# Binder substitutions against an archaeal ArsR-type protein

The target is an HTH arsR-type domain-containing protein from Archaea.

Target sequence: MFDIMRIISGRRYEILGLLRGELQPSEISLKLGITRQGVERHLNILNSYLLVNKLKRNGRVYYKLSVYGEFLFQTINDLNEKFITKIREDYYSEKNRIYNLLINGEIDRDRYDSMVNELRSSYRKYFGLI

Starting binder sequence: MDKEEIKELIEFLKALRKMNPPNKYFLTEVIQALEAMLNGGPPPPPPPPGFDLESFLKLALKALKIFKNIEKKIKKRRKK

Computed backbone of the complex, before any changes:
Amino acid sequence: MFDIMRIISGRRYEILGLLRGELQPSEISLKLGITRQGVERHLNILNSYLLVNKLKRNGRVYYKLSVYGEFLFQTINDLNEKFITKIREDYYSEKNRIYNLLINGEIDRDRYDSMVNELRSSYRKYFGLI
Amino acid sequence: MDKEEIKELIEFLKALRKMNPPNKYFLTEVIQALEAMLNGGPPPPPPPPGFDLESFLKLALKALKIFKNIEKKIKKRRKK
């Protein structure tokens, strides 16, 4: 049922995010560090699924999200980003609290290291970046 | 939500998780909670502080409906 989810994954998801503004294939190639040929192949696939529009101005080719591309990208982006900021804020707030216990002399360095390690372990599963 | 909506939401969230999003491990917990609701399994573990599971599920259900509608329109227009 969700075949289009595969189409908008990986590099094509990154391309959709960049095309919230209007860009040439060369600009996309530079920003993502992939070949222009690879970018144009991805853009052709996205265009065939009606997710991007090709524009010609003054002999130059530009791309932007279609109405469908805009709605799909925004929908998935909102789900992907919802709540991650809060988890990260909570992690750093707790880490700072533990650090203040060390600075205030309420715990020693060994206890500090243990508490930070436990905190890191409890948050590791949420996005693998802590 | 009825049984069919729960099943469809599980399928949607599994597809989203395959995209390897920043919150994929949270999606695993949400999927497990939905599966328990469907099959009568054990209650899910408590969410981390600051998480609003109900708010996320409302957003996910809305996203599912938007995604289905747009995918249908794209399939129709790609077939000439």

All structures and outcomes here are computed by comparing predicted interfaces; none is measured.

## Binder helices 1 and 3

Binder Leu59, in helix 3, rests against target Leu79 and Lys82. Does changing leucine 59 to isoleucine reduce affinity?

Prediction: Yes, it reduces it. Ile59 keeps only the contact with target Lys82. Isoleucine branches close to the backbone, which may suit this helical site poorly.

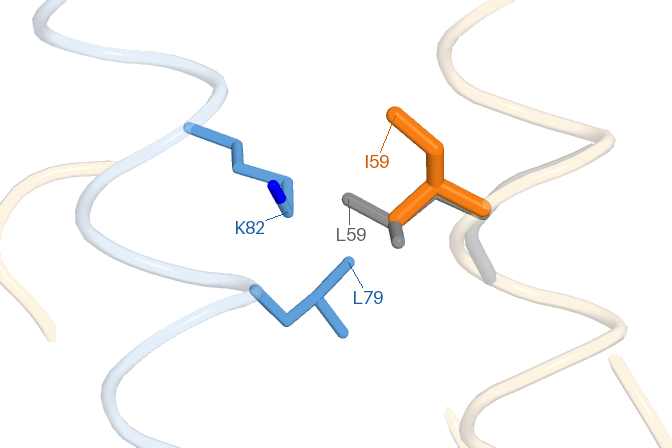
Leucine 59 to isoleucine near target Leu79 and Lys82, with the old side chain gray, the new one orange and target residues blue. Each close-up shows one of several predicted models, with close polar atoms joined by dashes; the text goes by what most predictions agree on, which may be fewer bonds.

What happens to binding if the same leucine 59 goes to methionine?

Prediction: It stays put, and the working design keeps leucine. Met59 reaches both target Leu79 and Lys82, so a flexible, unbranched chain seems an adequate replacement.

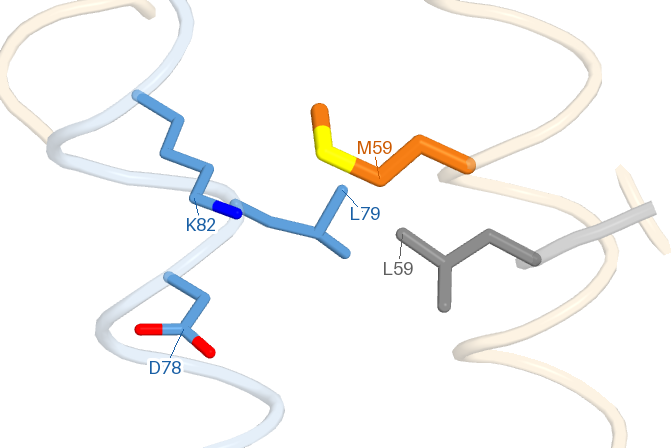
Leucine 59 to methionine, with target Asp78, Leu79 and Lys82.

Binder Ala15, in helix 1, touches target Phe2 and Met5. Does the alanine 15 to asparagine mutant bind more tightly than the working design?

Prediction: No, less tightly. Asn15 has the same neighbors, but probably pays for placing a polar amide against greasy side chains.

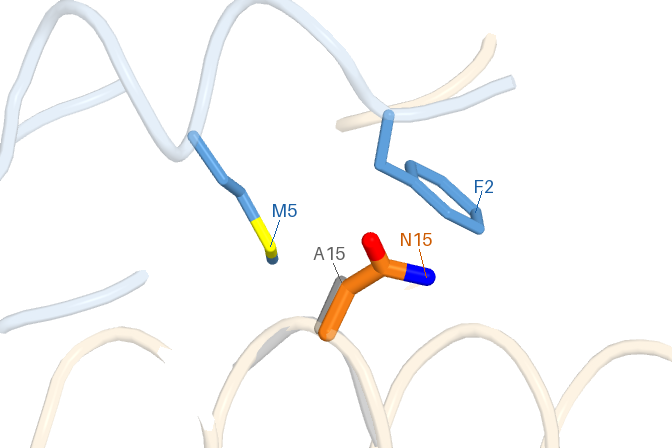
Alanine 15 to asparagine, with target Phe2 and Met5.

Next along helix 1, binder Leu16 lies against target Ile76 and Leu79. Is leucine 16 to tyrosine good or bad for binding?

Prediction: Good, and this mutant becomes the working design. Tyr16 keeps both contacts, reaches target Phe83, and hydrogen-bonds to the side chain and backbone of target Asn80. A ring tipped with a hydroxyl seems well matched to a hydrophobic patch with a polar edge.

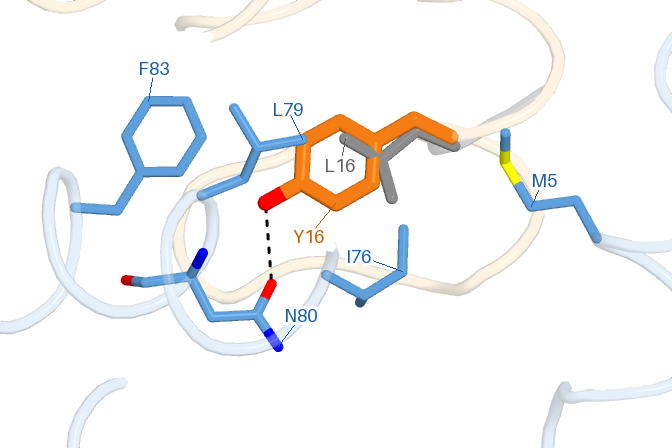
Leucine 16 to tyrosine, with target Met5, Ile76, Leu79, Asn80 and Phe83.

Binder Glu8 grazes target Phe2, Tyr16 holds the contacts just described, and Leu59 now meets target Asp78, Leu79 and Lys82. How do glutamate 8 to isoleucine, tyrosine 16 to tryptophan and leucine 59 to isoleucine together alter recognition?

Prediction: It worsens greatly. Ile8 settles against target Phe2, but Trp16 loses target Ile76 and the bond to the Asn80 backbone, while Ile59 slips off target Asp78 and Leu79. Either set of losses could contribute.

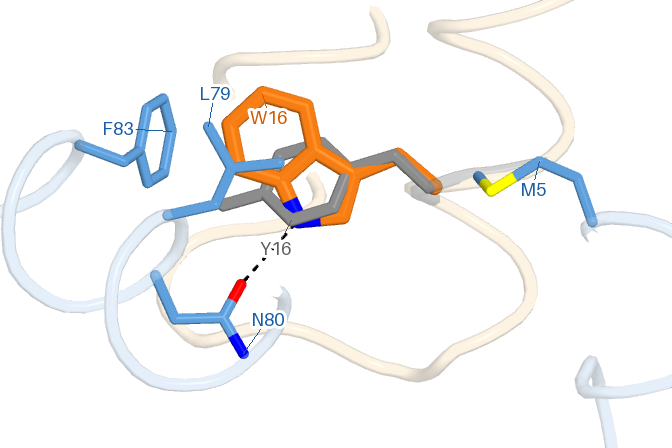
Tyrosine 16 to tryptophan, with target Met5, Leu79, Asn80 and Phe83.

## Helix 1, the following loop and helix 3

Binder Met19, in helix 1, spans target Met5, Ile8, Ser9, Tyr13 and Ile76. Would methionine 19 to alanine strengthen the grip?

Prediction: No, it weakens it. Ala19 touches only target Met5, and binder Pro22 also loses its hold. A methyl group is probably too small for this site.

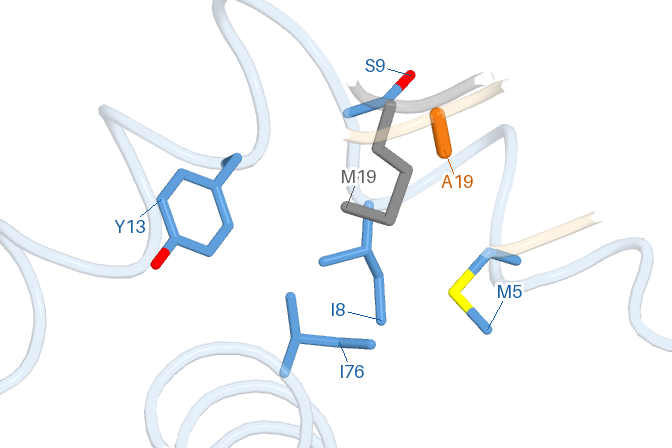
Methionine 19 to alanine, with target Met5, Ile8, Ser9, Tyr13 and Ile76.

In the loop, binder Asn23 sits against target Phe83. Does asparagine 23 to phenylalanine reduce affinity?

Prediction: No, it leaves it about as is, and asparagine stays. The ring adds a contact with target Ile87, so extra contact does not guarantee a gain.

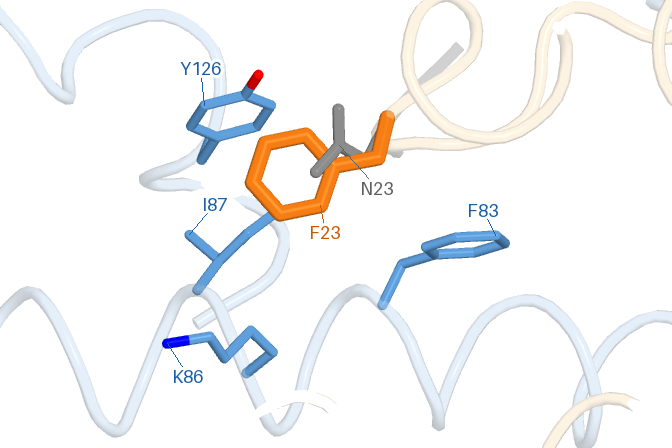
Asparagine 23 to phenylalanine, with target Phe83, Lys86, Ile87 and Tyr126.

Binder Glu11 brushes target Met1 and Phe2, Phe12 presses on target Phe2, Met5 and Leu79, and Asn23 meets target Phe83. What happens to binding with glutamate 11 to serine, phenylalanine 12 to aspartate and asparagine 23 to glutamine?

Prediction: It falls sharply, and the binder shifts. Ser11 hydrogen-bonds to target Arg6, Asp12 forms a salt bridge with it, and Gln23 bonds to target Asn80. These links apparently cannot replace the hydrophobic contacts lost at binder positions 12 and 16, though no substitution is isolated.

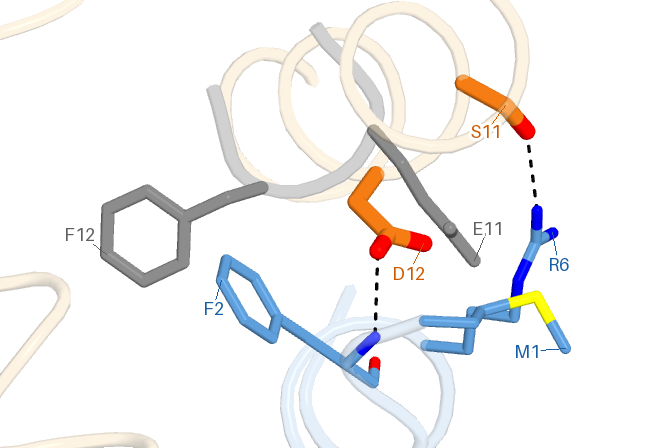
Phenylalanine 12 to aspartate and glutamate 11 to serine, with target Met1, Phe2 and Arg6.

With Tyr16 in place, binder Leu59 touches target Asp78, Leu79 and Lys82. Does the leucine 59 to isoleucine mutant bind more tightly in this setting?

Prediction: No, less tightly. Ile59 again reaches only target Lys82, and binder Tyr16 loses target Phe83. Shape seems to matter even between side chains of equal size.

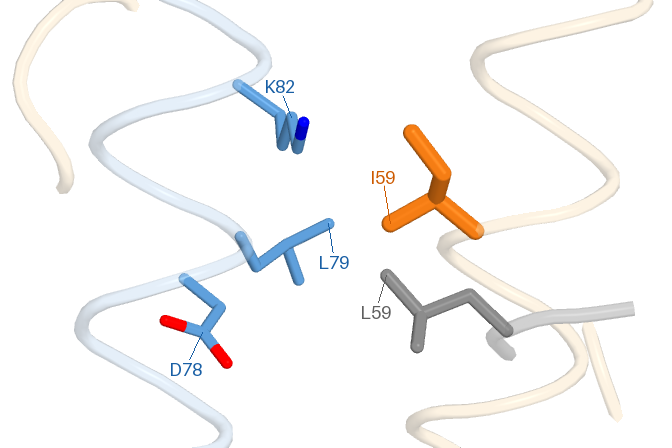
Leucine 59 to isoleucine, with target Asp78, Leu79 and Lys82.

## The target's N-terminus and long helix

Binder Glu11 skims target Met1 and Phe2, and Tyr16 bonds to target Asn80 amid hydrophobic contacts. Binder Glu71, in helix 3, touches target Phe2 and Ile4 and bonds to the Asp3 backbone, close to that residue's like charge. Are glutamate 11 to tryptophan, tyrosine 16 to valine and glutamate 71 to leucine jointly good or bad for binding?

Prediction: Very bad, and the binder moves. Trp11 lies on target Phe2, Val16 hardly reaches the target, and Leu71 keeps only target Ile4. Losing the tyrosine is a plausible cause, but its share is unknown.

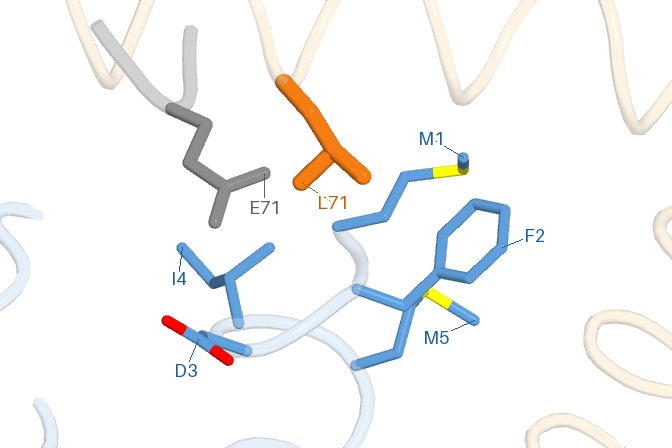
Glutamate 71 to leucine, with target Met1, Phe2, Asp3, Ile4 and Met5.

Binder Met19 covers the patch around target Met5, and Leu59 adjoins target Asp78, Leu79 and Lys82. Binder Arg77, in helix 3, touches target Leu50 and hydrogen-bonds to target Tyr68. How do methionine 19 to valine, leucine 59 to glutamate and arginine 77 to tyrosine alter recognition?

Prediction: It is essentially unchanged, so none is kept. Val19 retains target Met5 and Tyr13, Tyr77 rests on target Tyr68, and Glu59 forms a salt bridge with target Lys82. That bridge and new contacts elsewhere may offset the losses.

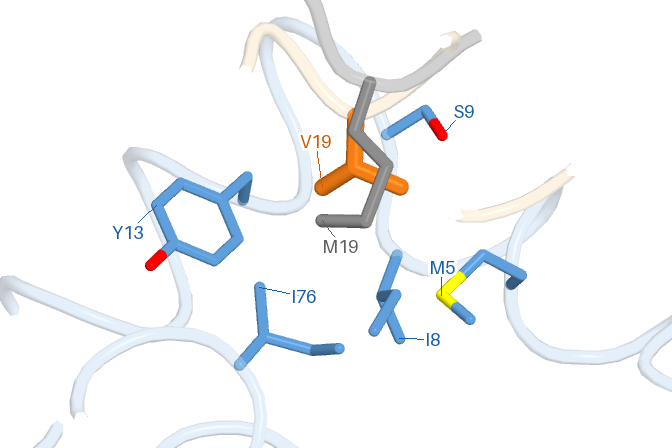
Methionine 19 to valine, with target Met5, Ile8, Ser9, Tyr13 and Ile76.

Binder Phe51, in a loop, meets target Phe83 and Lys86. In helix 3, Ala63 grazes target Thr75 and Leu79, and Arg77 engages target Leu50 and Tyr68. Would phenylalanine 51 to glutamate, alanine 63 to methionine and arginine 77 to isoleucine strengthen the grip?

Prediction: No, they weaken it greatly. Met63 makes fuller contact, but Glu51 loses target Lys86, Ile77 cannot hydrogen-bond to target Tyr68, and binder Tyr16 loses part of its hold. A charge against target Phe83 may be one of several costs.

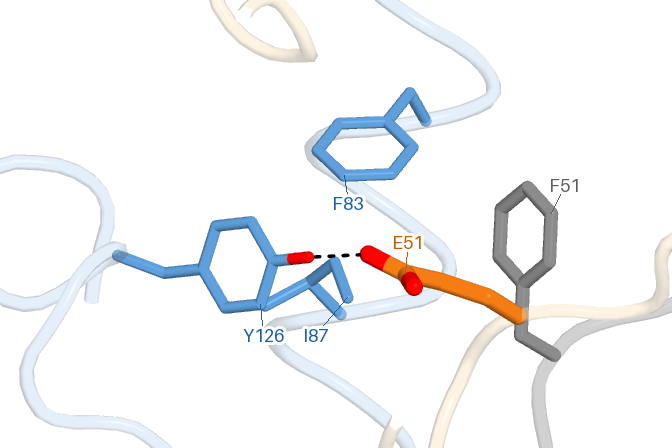
Phenylalanine 51 to glutamate, with target Phe83, Ile87 and Tyr126.

## Around target Phe2 and Thr75

Binder Lys68, in helix 3, leans on target Phe2. Does lysine 68 to methionine reduce affinity?

Prediction: No, it stays much the same, and lysine remains. Met68 makes the same contact, suggesting that the chain matters more here than the charge.

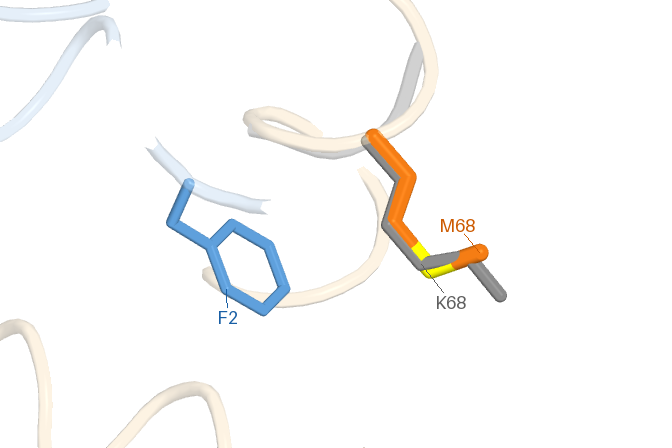
Lysine 68 to methionine, with target Phe2.

Binder Glu71 touches target Phe2 and Ile4 and bonds to the Asp3 backbone. What happens to binding on changing glutamate 71 to aspartate?

Prediction: It holds roughly steady, and glutamate stays. The shorter Asp71 only brushes target Met1 and Ile4. Relief from repulsion by target Asp3 may balance the lost bond.

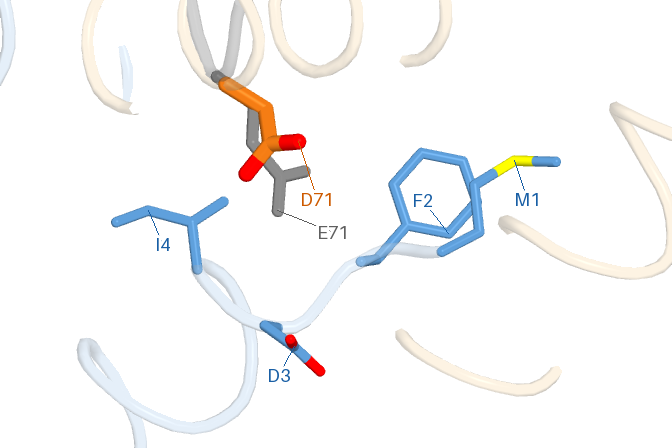
Glutamate 71 to aspartate, with target Met1, Phe2, Asp3 and Ile4.

Binder Glu11 skims target Met1 and Phe2, and Phe26, in helix 2, touches target Phe83. Binder Phe67, in helix 3, nestles among target Phe2, Ile4, Met5, Ile8, Leu72, Thr75 and Ile76. Does a mutant with glutamate 11 to isoleucine, phenylalanine 26 to tyrosine and phenylalanine 67 to histidine bind more tightly?

Prediction: Yes, more tightly, and all three enter the working design. Ile11 packs against target Phe2, and Tyr26 keeps target Phe83. His67 gives up target Ile4 and Ile8 but hydrogen-bonds to target Thr75, which binder Ala63 and Ile66 now also press on. Both the greasier position 11 and the polar ring may help, but the credit cannot be divided.

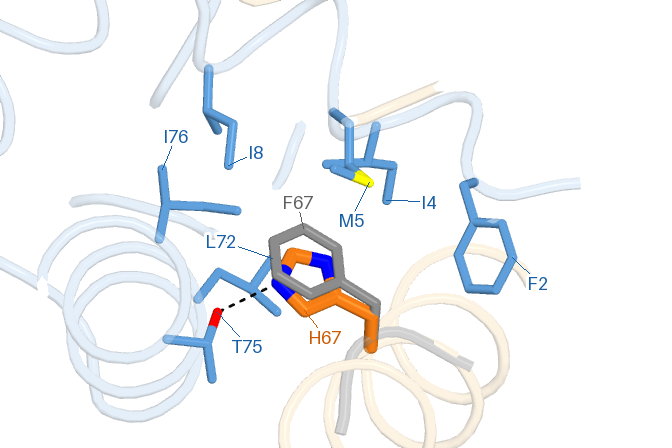
Phenylalanine 67 to histidine, with target Phe2, Ile4, Met5, Ile8, Leu72, Thr75 and Ile76.

Binder Ile11 now rests on target Phe2, Leu59 on target Asp78, Leu79 and Lys82, and His67 bonds to target Thr75. Are isoleucine 11 to aspartate, leucine 59 to isoleucine and histidine 67 to phenylalanine good or bad for binding?

Prediction: Bad. Asp11 scarcely meets target Phe2, Ile59 loses target Asp78, and Phe67 regains target Ile4 and Ile8 but lacks the hydrogen bond. Since Ile59 is unfavorable alone, this does not establish the histidine's value.

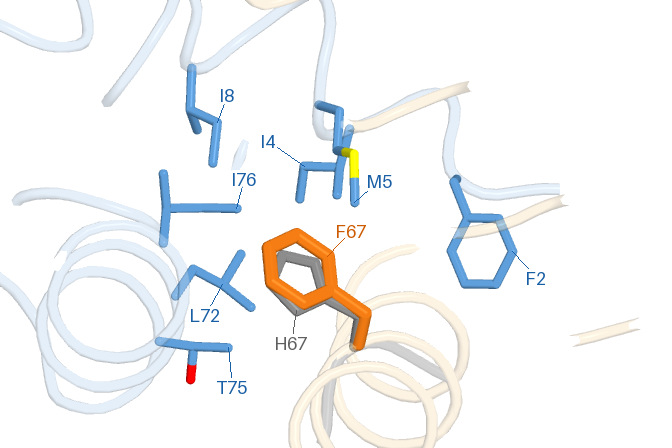
Histidine 67 to phenylalanine, with target Phe2, Ile4, Met5, Ile8, Leu72, Thr75 and Ile76.

Binder Met19 touches target Met5, Ile8, Ser9 and Ile76, Asn23 meets target Phe83, and Leu59 keeps its neighbors. How do methionine 19 to alanine, asparagine 23 to phenylalanine and leucine 59 to isoleucine alter recognition?

Prediction: It worsens. Ala19 keeps only target Met5, although Phe23 adds target Asn80, Ile84 and Ile87, and Ile59 adds target Thr75. The result fits the earlier single mutants, but lost contacts cannot be the whole explanation for isoleucine's poor showing at 59.

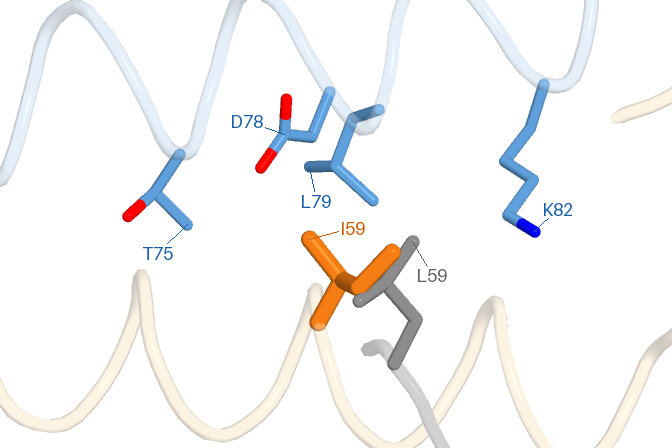
Leucine 59 to isoleucine, with target Thr75, Asp78, Leu79 and Lys82.

## What the target favors

The best design carries Ile11, Tyr16, Tyr26 and His67. It is predicted to bind far better than the starting binder, with a confidently modelled interface.

Final binder sequence: MDKEEIKELIIFLKAYRKMNPPNKYYLTEVIQALEAMLNGGPPPPPPPPGFDLESFLKLALKALKIHKNIEKKIKKRRKK

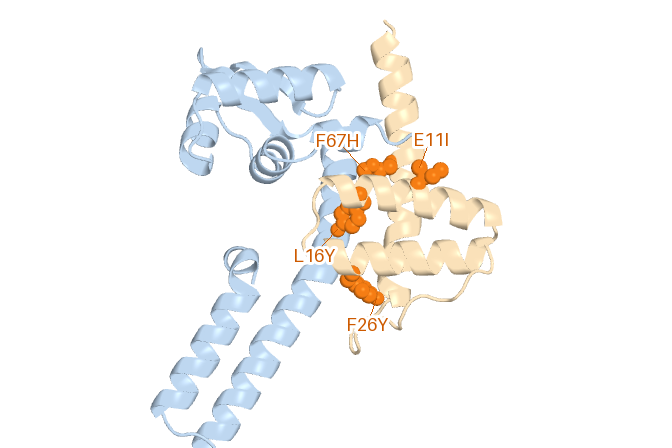
The final complex, with the target pale blue, the binder pale orange and side chains that differ from the start as orange spheres.

The predictions favor hydrophobic cover for target Phe2, Met5, Ile76, Leu79 and Phe83, with hydrogen bonds at its edges. The clearest gain is tyrosine at binder position 16, which packs while bonding to target Asn80. Single mutants also favor alanine over asparagine at 15, methionine over alanine at 19, and leucine or methionine at 59.

Support for Ile11, Tyr26 and His67 comes only as a group. Combined mutants likewise suggest keeping phenylalanine at binder positions 12 and 51. Binder Ile70, Ile74, Arg77 and Arg78 extend the modelled interface toward target Tyr49, Leu50 and Tyr68, while positions 23, 68 and 71 tolerate the single substitutions tried.

The predictions argue against isoleucine at binder position 59, against tryptophan or valine at 16 in the combinations tried, and against trading central hydrophobic packing for charged contacts.